User: The target is the DNA protection during starvation protein from Tannerella, and the binder is a 66-residue minibinder.

Target sequence: MNAKKKTGKEVNSAVQSMINGLNDVLANRQVYYANLRGLHWDIAGDKFFELHELYEEYYNEEAAAIDQVAERIAMLGGHPENRFSEYLKQSDIKETHHVSDWEKGVNQVLDSMKTLREKYRNLVKLATEADDYGTVALASKHLAAIEARLWKLTAYMA

Starting binder: DLEDLIEELTELAKELFMLPLTKEEEKEFNETEEDGVENTKNEEEFKAFVEKIRELLEKFKEARKQ

A model of the two together, with the target as the first chain:
């Protein structure tokens, strides 16, 4: 079967797949953001001062990243999801509850970062296939931040 | 090729996130990234964007040699 010229339906599908990928990241980051705030509130013990501050820094960074993802969805003509119930349904990152132990908390952050890393790798692929270099730039920046954090937290747990 | 450029951009950005940037340097990095997101329309412009990020990293690393 010889290749056909791409139709407008095929182009719209590629853009829609990318918007779906961005909304998937949005949902996961929103659940993770809430989990980080819980960790900040509940951290106890001999690592309190450093992790209390670190978790706050992390969730403030999450707020900025969430805004960038949502605004990119809008720039692409999509509609960023704003309903918490829909975030919970979509997200692979699940809610956590009352985690005071530092090692358990840091491991939860690591697991969330690994989940987001794979989603951003997929998003880079989708954006590249759609020839959307702006989304490639955004996704690459977020992926780099995630990988830097994975490195730092892995070293912290060593 | 394009895959190599994307990989390089990710590694450059990762190095930038590991440096202890001043507020002024952080602003410059963020503005450069924002410009790239909004204005990169083709592969040639994307290559130019990656080169800008490389230059930022070199500039900030040089500042720390003092």
């Amino acid at each position: 079967m010889n290749a056909k010229k791409k139709t407008g339906k095929e182009v719209n599908s590629a853009v829609q797949s990318m918007i779906n990928g961005l909304n998937d990241v949005l949902a996961n980051r929103q659940v993770y953001y809430a989990n980080l705030r819980g960790l900040h509130w509940d951290i106890a013990g001999d690592k309190f001062f450093e992790l209390h501050e670190l978790y706050e820094e992390y969730y403030n960074e999450e707020a900025a990243a969430i805004d960038q993802v949502a605004e990119r969805i809008a720039m692409l003509g999509g509609h960023p999801e704003n309903r918490f119930s829909e975030y919970l349904k979509q997200s692979d990152i699940k809610e956590t509850h009352h985690v005071s132990d530092w090692e358990k908390g840091v491991n939860q952050v690591l697991d969330s970062m690994k989940t987001l890393r794979e989603k951003y790798r997929n998003l880079v692929k989708l954006a590249t296939e759609a020839d959307d270099y702006g989304t490639v730039a955004l996704a690459s920046k977020h992926l780099a931040a995630i990988e830097a954090r994975l490195w730092k937290l892995t070293a912290y747990m060593a | 090729d394009l895959e190599d450029l994307i990989e390089e951009l990710t590694e450059l950005a990762k190095e930038l996130f590991m440096l202890p940037l001043t507020k002024e340097e952080e602003k410059e990095f963020n503005e450069t990234e924002e410009d790239g997101v909004e204005n990169t329309k083709n592969e040639e412009e994307f290559k130019a964007f990656v080169e800008k990020i490389r230059e930022l990293l070199e500039k900030f690393k040089e500042a720390r040699k003092q």

Where do they meet?

Advisor: The site is a helical surface of the target, running from Y133, V136 and A137 past K141 and several alanines to E147 and W151. The binder faces it with three helices and a loop. All structures and binding outcomes here are computed, and none is measured. Each trial is compared with the incumbent, the best design so far.

User: The first trial makes two mutations in binder helix 1, L2->K and M18->F. L2 rests on target Y133, and M18 on target W151. Briefly, what is the predicted effect on binding?

Advisor: The pair impairs it. K2 adds a salt bridge to target D131 and a hydrogen bond to the backbone of T128, while F18 spreads over target A148, W151 and K152. However, binder T10 loses target L143, and binder K14 loses A148. Those losses may outweigh the gains, but neither mutation can be blamed alone.

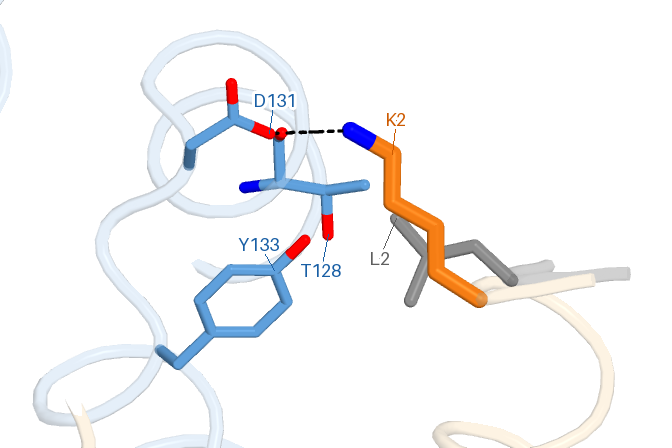
L2->K near target T128, D131 and Y133, with the old side chain gray, the new one orange and target residues blue. Here and below, any dashes link polar atoms that lie close in one sampled model; a bond that most other predictions lack is treated as absent in the text.

User: Binder F17, in helix 1, lies against target K141, A144 and A145. Claim: F17->W is predicted to bind better than the incumbent. Agree or disagree?

Advisor: Disagree; it is predicted to bind far worse. W17 keeps both alanines and makes a backbone hydrogen bond to target K152, but loses K141. The larger ring probably cannot settle where the phenyl ring does.

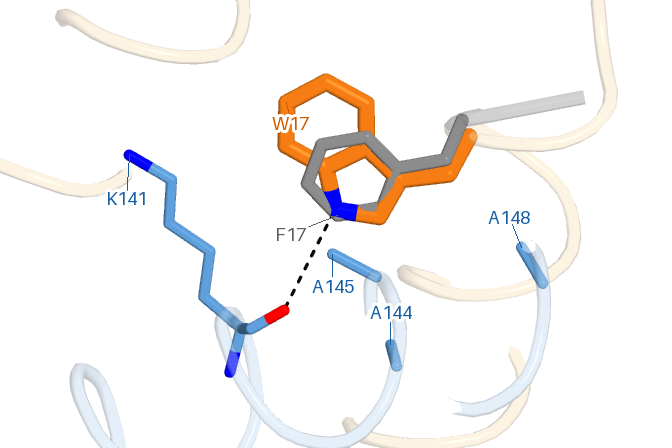
F17->W beside target K141, A144, A145 and A148.

User: Binder E33, in helix 2, leans on target K141. Should the E33->K variant bind worse than the incumbent?

Advisor: Yes, far worse in the prediction, which cannot place the binder reliably. Putting a positive charge beside the target's lysine plausibly causes repulsion.

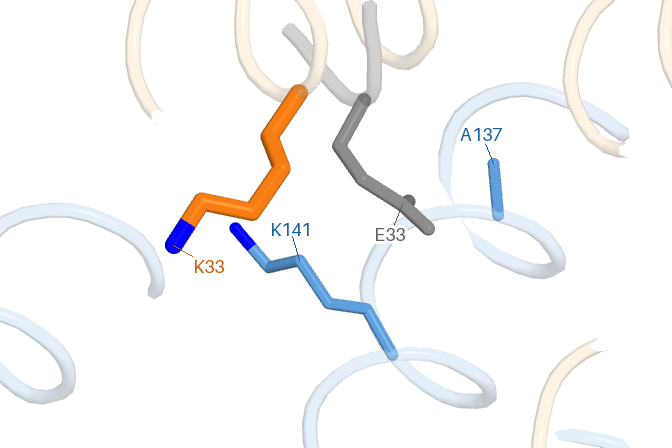
E33->K with target A137 and K141.

User: Binder K14, in helix 1, touches target E147 and A148 and forms a salt bridge with E147. Binder F46, in helix 3, meets target Y133 and V136. What is the expected affinity change for K14->T with F46->Y?

Advisor: A large decrease, with no dependable bound arrangement. Threonine cannot supply the salt bridge, and tyrosine brings a hydroxyl to a largely nonpolar contact. Either or both could be responsible.

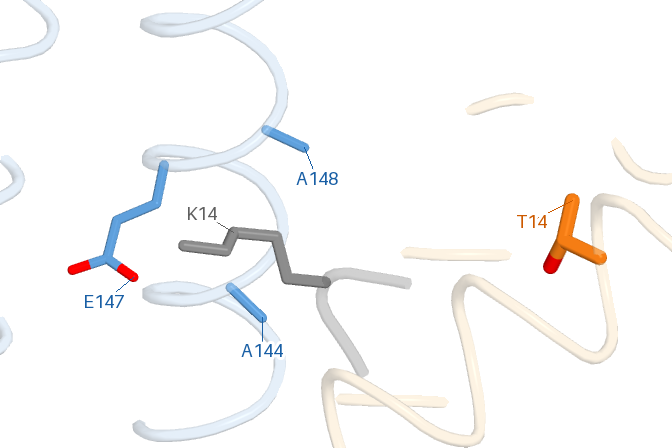
K14->T, with the variant overlaid on the earlier design's pose, near target A144, E147 and A148.

User: F17->N replaces the binder ring that covers target K141, A144 and A145. Briefly, what does it do to modelled binding?

Advisor: It impairs it greatly. Of those three, N17 keeps only A145, though it makes a backbone hydrogen bond to target K152. Binder K14 also loses its salt bridge. Since both a small polar residue and a bigger aromatic fare badly, this spot seems to favor phenylalanine's size and shape.

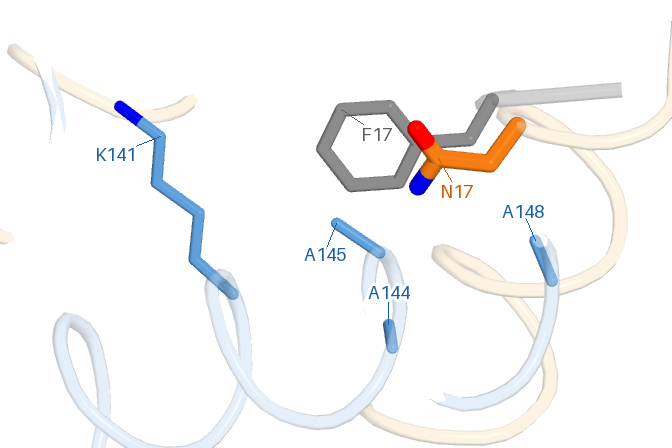
F17->N alongside target K141, A144, A145 and A148.

User: Binder E11, in helix 1, sits near target E147, another negative charge. Claim: E11->R makes a better predicted binder. Agree or disagree?

Advisor: Disagree; it is predicted to bind worse. R11 finds no lasting partner on the target, and binder K14 loses both its salt bridge to target E147 and its contact with A148. Arginine may disturb the nearby lysine, so removing an apparent repulsion can cost a useful pairing.

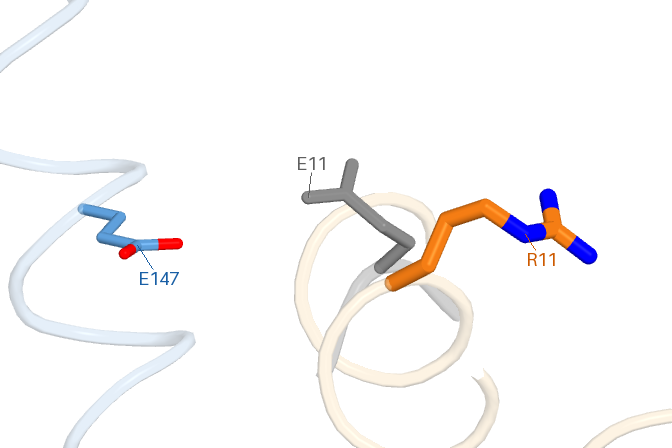
E11->R and target E147.

User: K14->I changes the binder lysine that pairs with target E147 and touches A148. Should this variant bind worse than the incumbent?

Advisor: Yes, it is expected to bind much worse, and no trustworthy placement emerges. Both replacements tried here remove the positive charge, which suggests that the salt bridge matters. Both also branch close to the backbone, which may suit the helix less well.

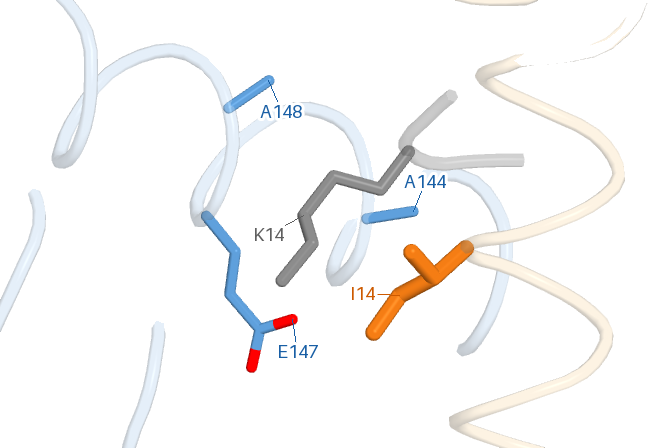
K14->I near target A144, E147 and A148.

User: What affinity change is expected for F46->I, which removes the binder's ring from target Y133 and V136?

Advisor: A large decrease. The binder's position becomes too uncertain to read contacts from. Isoleucine is still nonpolar, so the reach and flat face of the ring are probably what is missed.

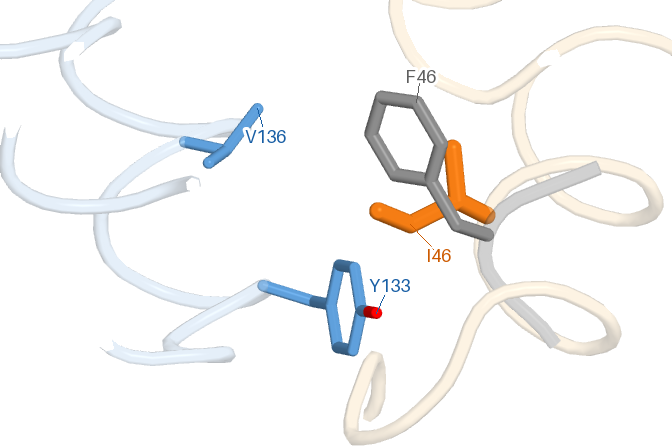
F46->I with target Y133 and V136.

User: Binder G36, in helix 2, only grazes target G134 and A137. Briefly, G36->Y and predicted binding?

Advisor: It impairs it severely, leaving no convincing model of the complex. Glycine may let the helices approach so closely that a bulky ring has no room. The starting design remains the incumbent.

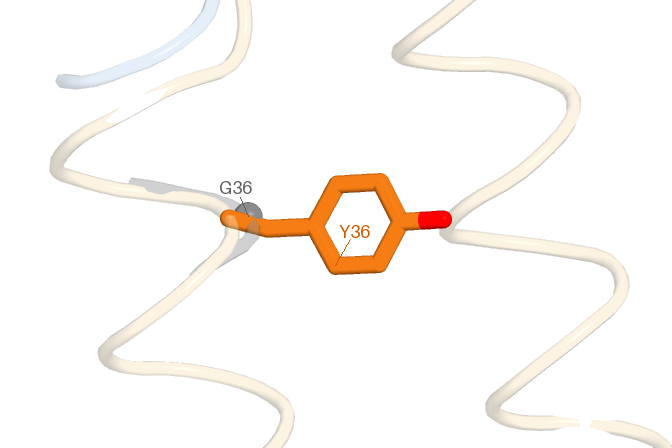
G36->Y, with no target residue near enough to be drawn.

User: E33->M swaps the binder glutamate lying against target K141 for methionine. Claim: this variant is predicted to bind better. Agree or disagree?

Advisor: Agree, its predicted binding is better, and it becomes the incumbent. M33 touches the same K141, so the contacts alone do not explain the gain. Methionine may suit the hydrocarbon part of that lysine and cost less to bury than a charged group.

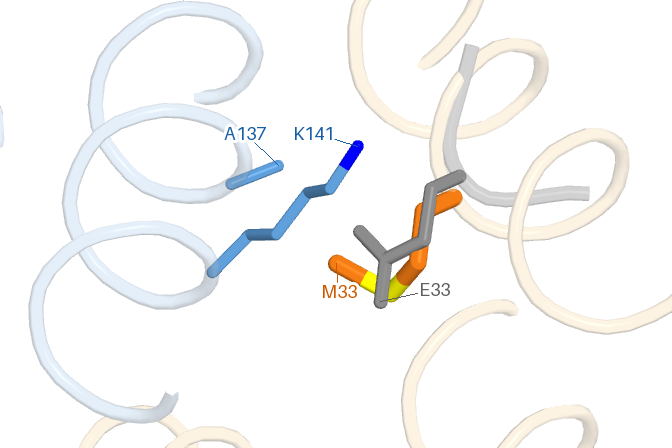
E33->M beside target A137 and K141.

User: Binder T40, in the loop, rests on target Y133. With M33 carried forward, should T40->A bind worse than the incumbent?

Advisor: No, it should bind about the same, so the mutation is not kept. A40 merely brushes target Y133 and G134, suggesting that threonine's packing there contributes little.

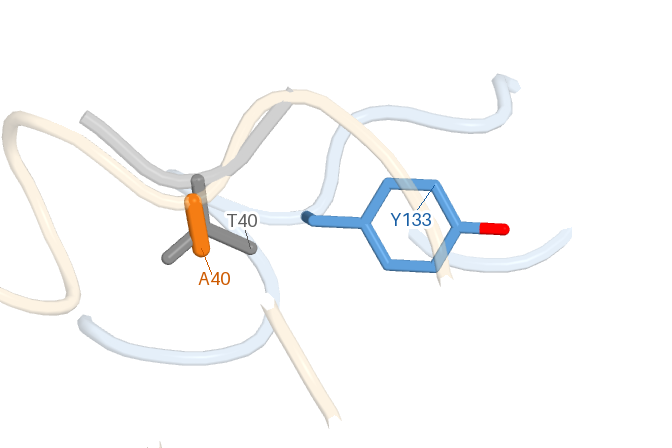
T40->A next to target Y133.

User: In the incumbent, binder M18 touches target A148 and W151, and binder T40 touches Y133. What is the expected affinity change for M18->L together with T40->S?

Advisor: An increase, and both mutations join the incumbent. L18 contacts target A148, W151 and K152. S40 retains target Y133, and its backbone hydrogen-bonds to the backbone of G134, while binder F46 gains target A137. Leucine may fit its patch more snugly, and serine may let the loop settle closer, but the trial does not separate their contributions.

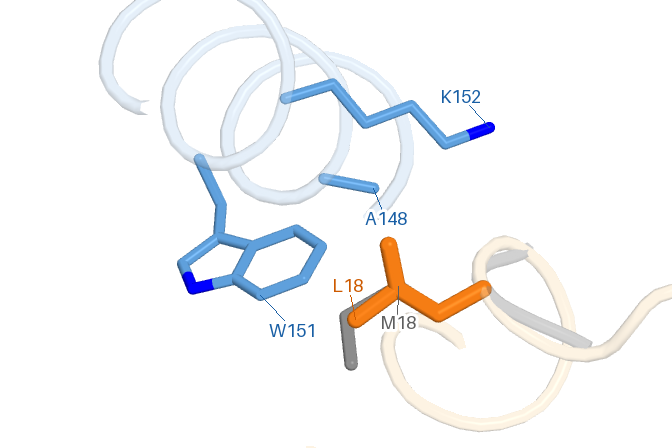
M18->L with target A148, W151 and K152.

User: Binder L2 now lies against target T128 and Y133. Briefly, how does L2->F affect computed binding?

Advisor: It impairs it. F2 touches the same two residues, and binder I6 even gains target V124, so the contacts offer no clear explanation.

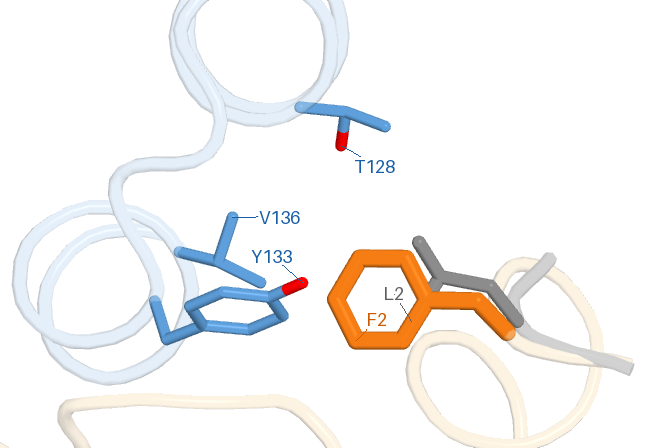
L2->F near target T128, Y133 and V136.

User: Binder F46 currently spans target Y133, V136 and A137. Claim: F46->L is predicted to bind better than the incumbent. Agree or disagree?

Advisor: Disagree; predicted binding is far worse. L46 reaches only Y133. Elsewhere, binder K14 loses its salt bridge, and binder F17 and S40 lose target K141 and Y133, respectively. As with isoleucine, a smaller aliphatic side chain seems unable to stand in for the ring, and here the disruption extends across the interface.

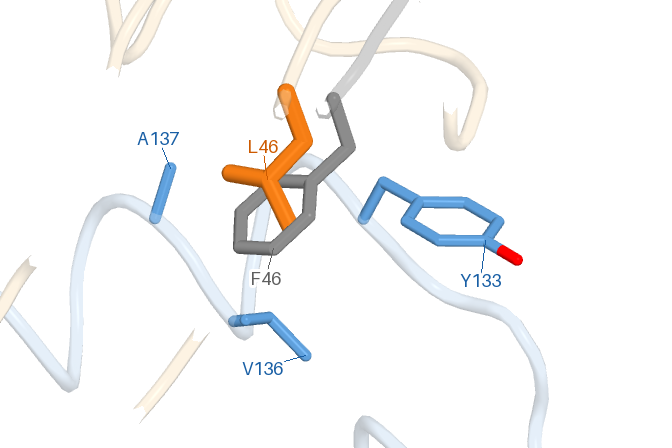
F46->L beside target Y133, V136 and A137.

User: Binder M33 contacts only target K141. Should M33->W bind worse than the incumbent?

Advisor: No, it should bind better, and W33 is carried forward. It lies against target A137 and K141 and hydrogen-bonds to the backbone of A137. Binder F29 now touches K141, binder N30 hydrogen-bonds to it, and binder V37 gains target G134, although F46 gives up its contact with A137. Tryptophan offers a broad nonpolar face plus a hydrogen-bond donor, which probably seats helix 2 more firmly.

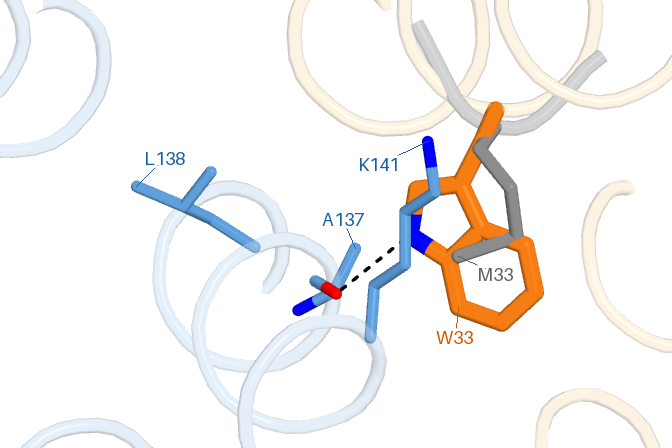
M33->W with target A137, L138 and K141.

User: In this incumbent, binder L2 touches target Y133, and binder F46 touches Y133 and V136. What affinity change is expected for L2->K with F46->W?

Advisor: A decrease. K2 contacts target T128 and Y133, with a salt bridge to D131 and a hydrogen bond to Y133. W46 keeps both of the old ring's partners, while binder V37 loses target G134. Both variants carrying K2 fall behind despite the salt bridge, perhaps because exposed charge pairs add little in water. Each has a second mutation, though, so the cause stays open.

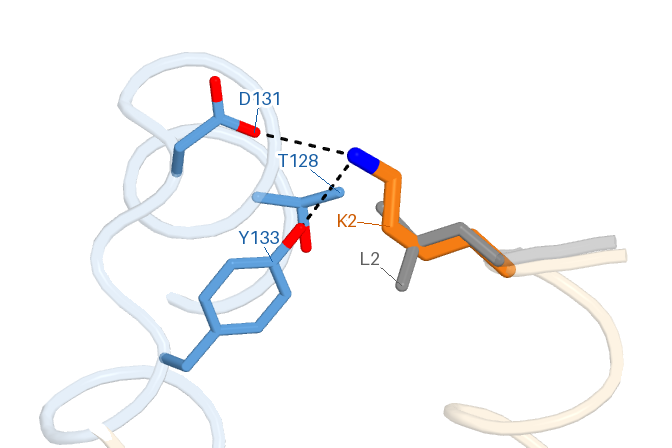
L2->K alongside target T128, D131 and Y133.

User: Binder T10, in helix 1, sits against target L143 and A144. Briefly, T10->L and predicted binding?

Advisor: No appreciable effect, so the incumbent stays. L10 keeps L143 and trades A144 for target S140, while contact with target T128 passes from binder I6 to L2. These exchanges plausibly cancel out.

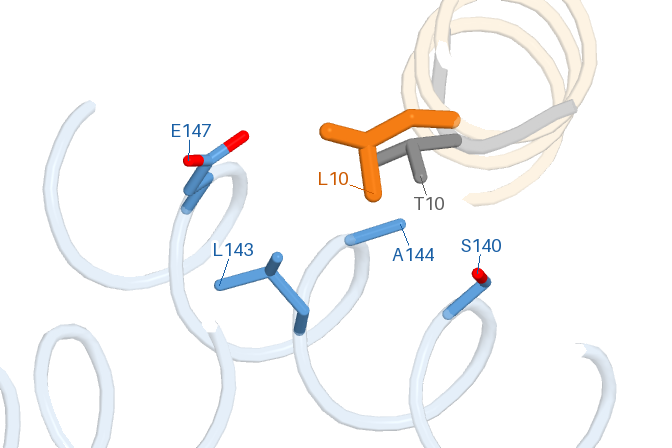
T10->L near target S140, L143, A144 and E147.

User: Which design is the best overall?

Advisor: The one carrying M18->L, T40->S and E33->W, the last reached by way of methionine. It is predicted to bind far better than the starting design, and its interface is modelled with confidence.

Final binder: DLEDLIEELTELAKELFLLPLTKEEEKEFNETWEDGVENSKNEEEFKAFVEKIRELLEKFKEARKQ

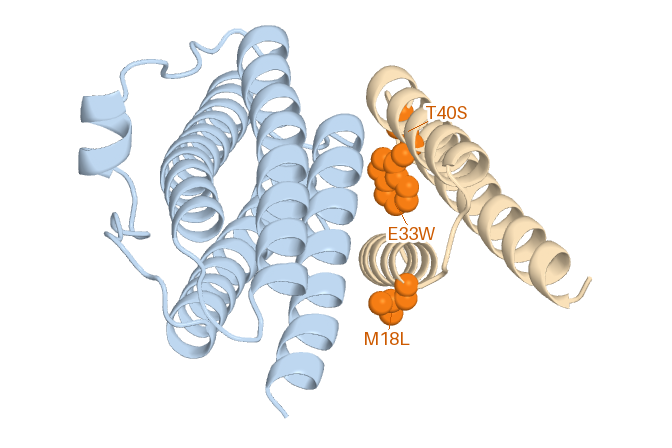
The whole final complex, with the target pale blue, the binder pale orange and the side chains that differ from the start as orange spheres.

User: What does this target want from a binder?

Advisor: The predictions favor closely fitted nonpolar side chains supported by a few polar links. On the binder, that means phenylalanine at 17, over target K141, A144 and A145, and phenylalanine at 46, against target Y133 and V136. They favor lysine at binder position 14, paired with target E147, and tryptophan at 33, covering target K141 and bonding to the backbone of A137. Binder L18, by target W151, and S40, by target Y133 and G134, are favored as a pair. Binder position 10 accepts either threonine or leucine.

The predictions argue against a bulky ring in place of binder G36, lysine at 33, arginine at 11, phenylalanine at 2, and uncharged branched residues at 14. They also disfavor tryptophan or asparagine at 17 and leucine or isoleucine at 46. Extra contacts alone are a poor guide, since several variants gain them and still have weaker predicted binding.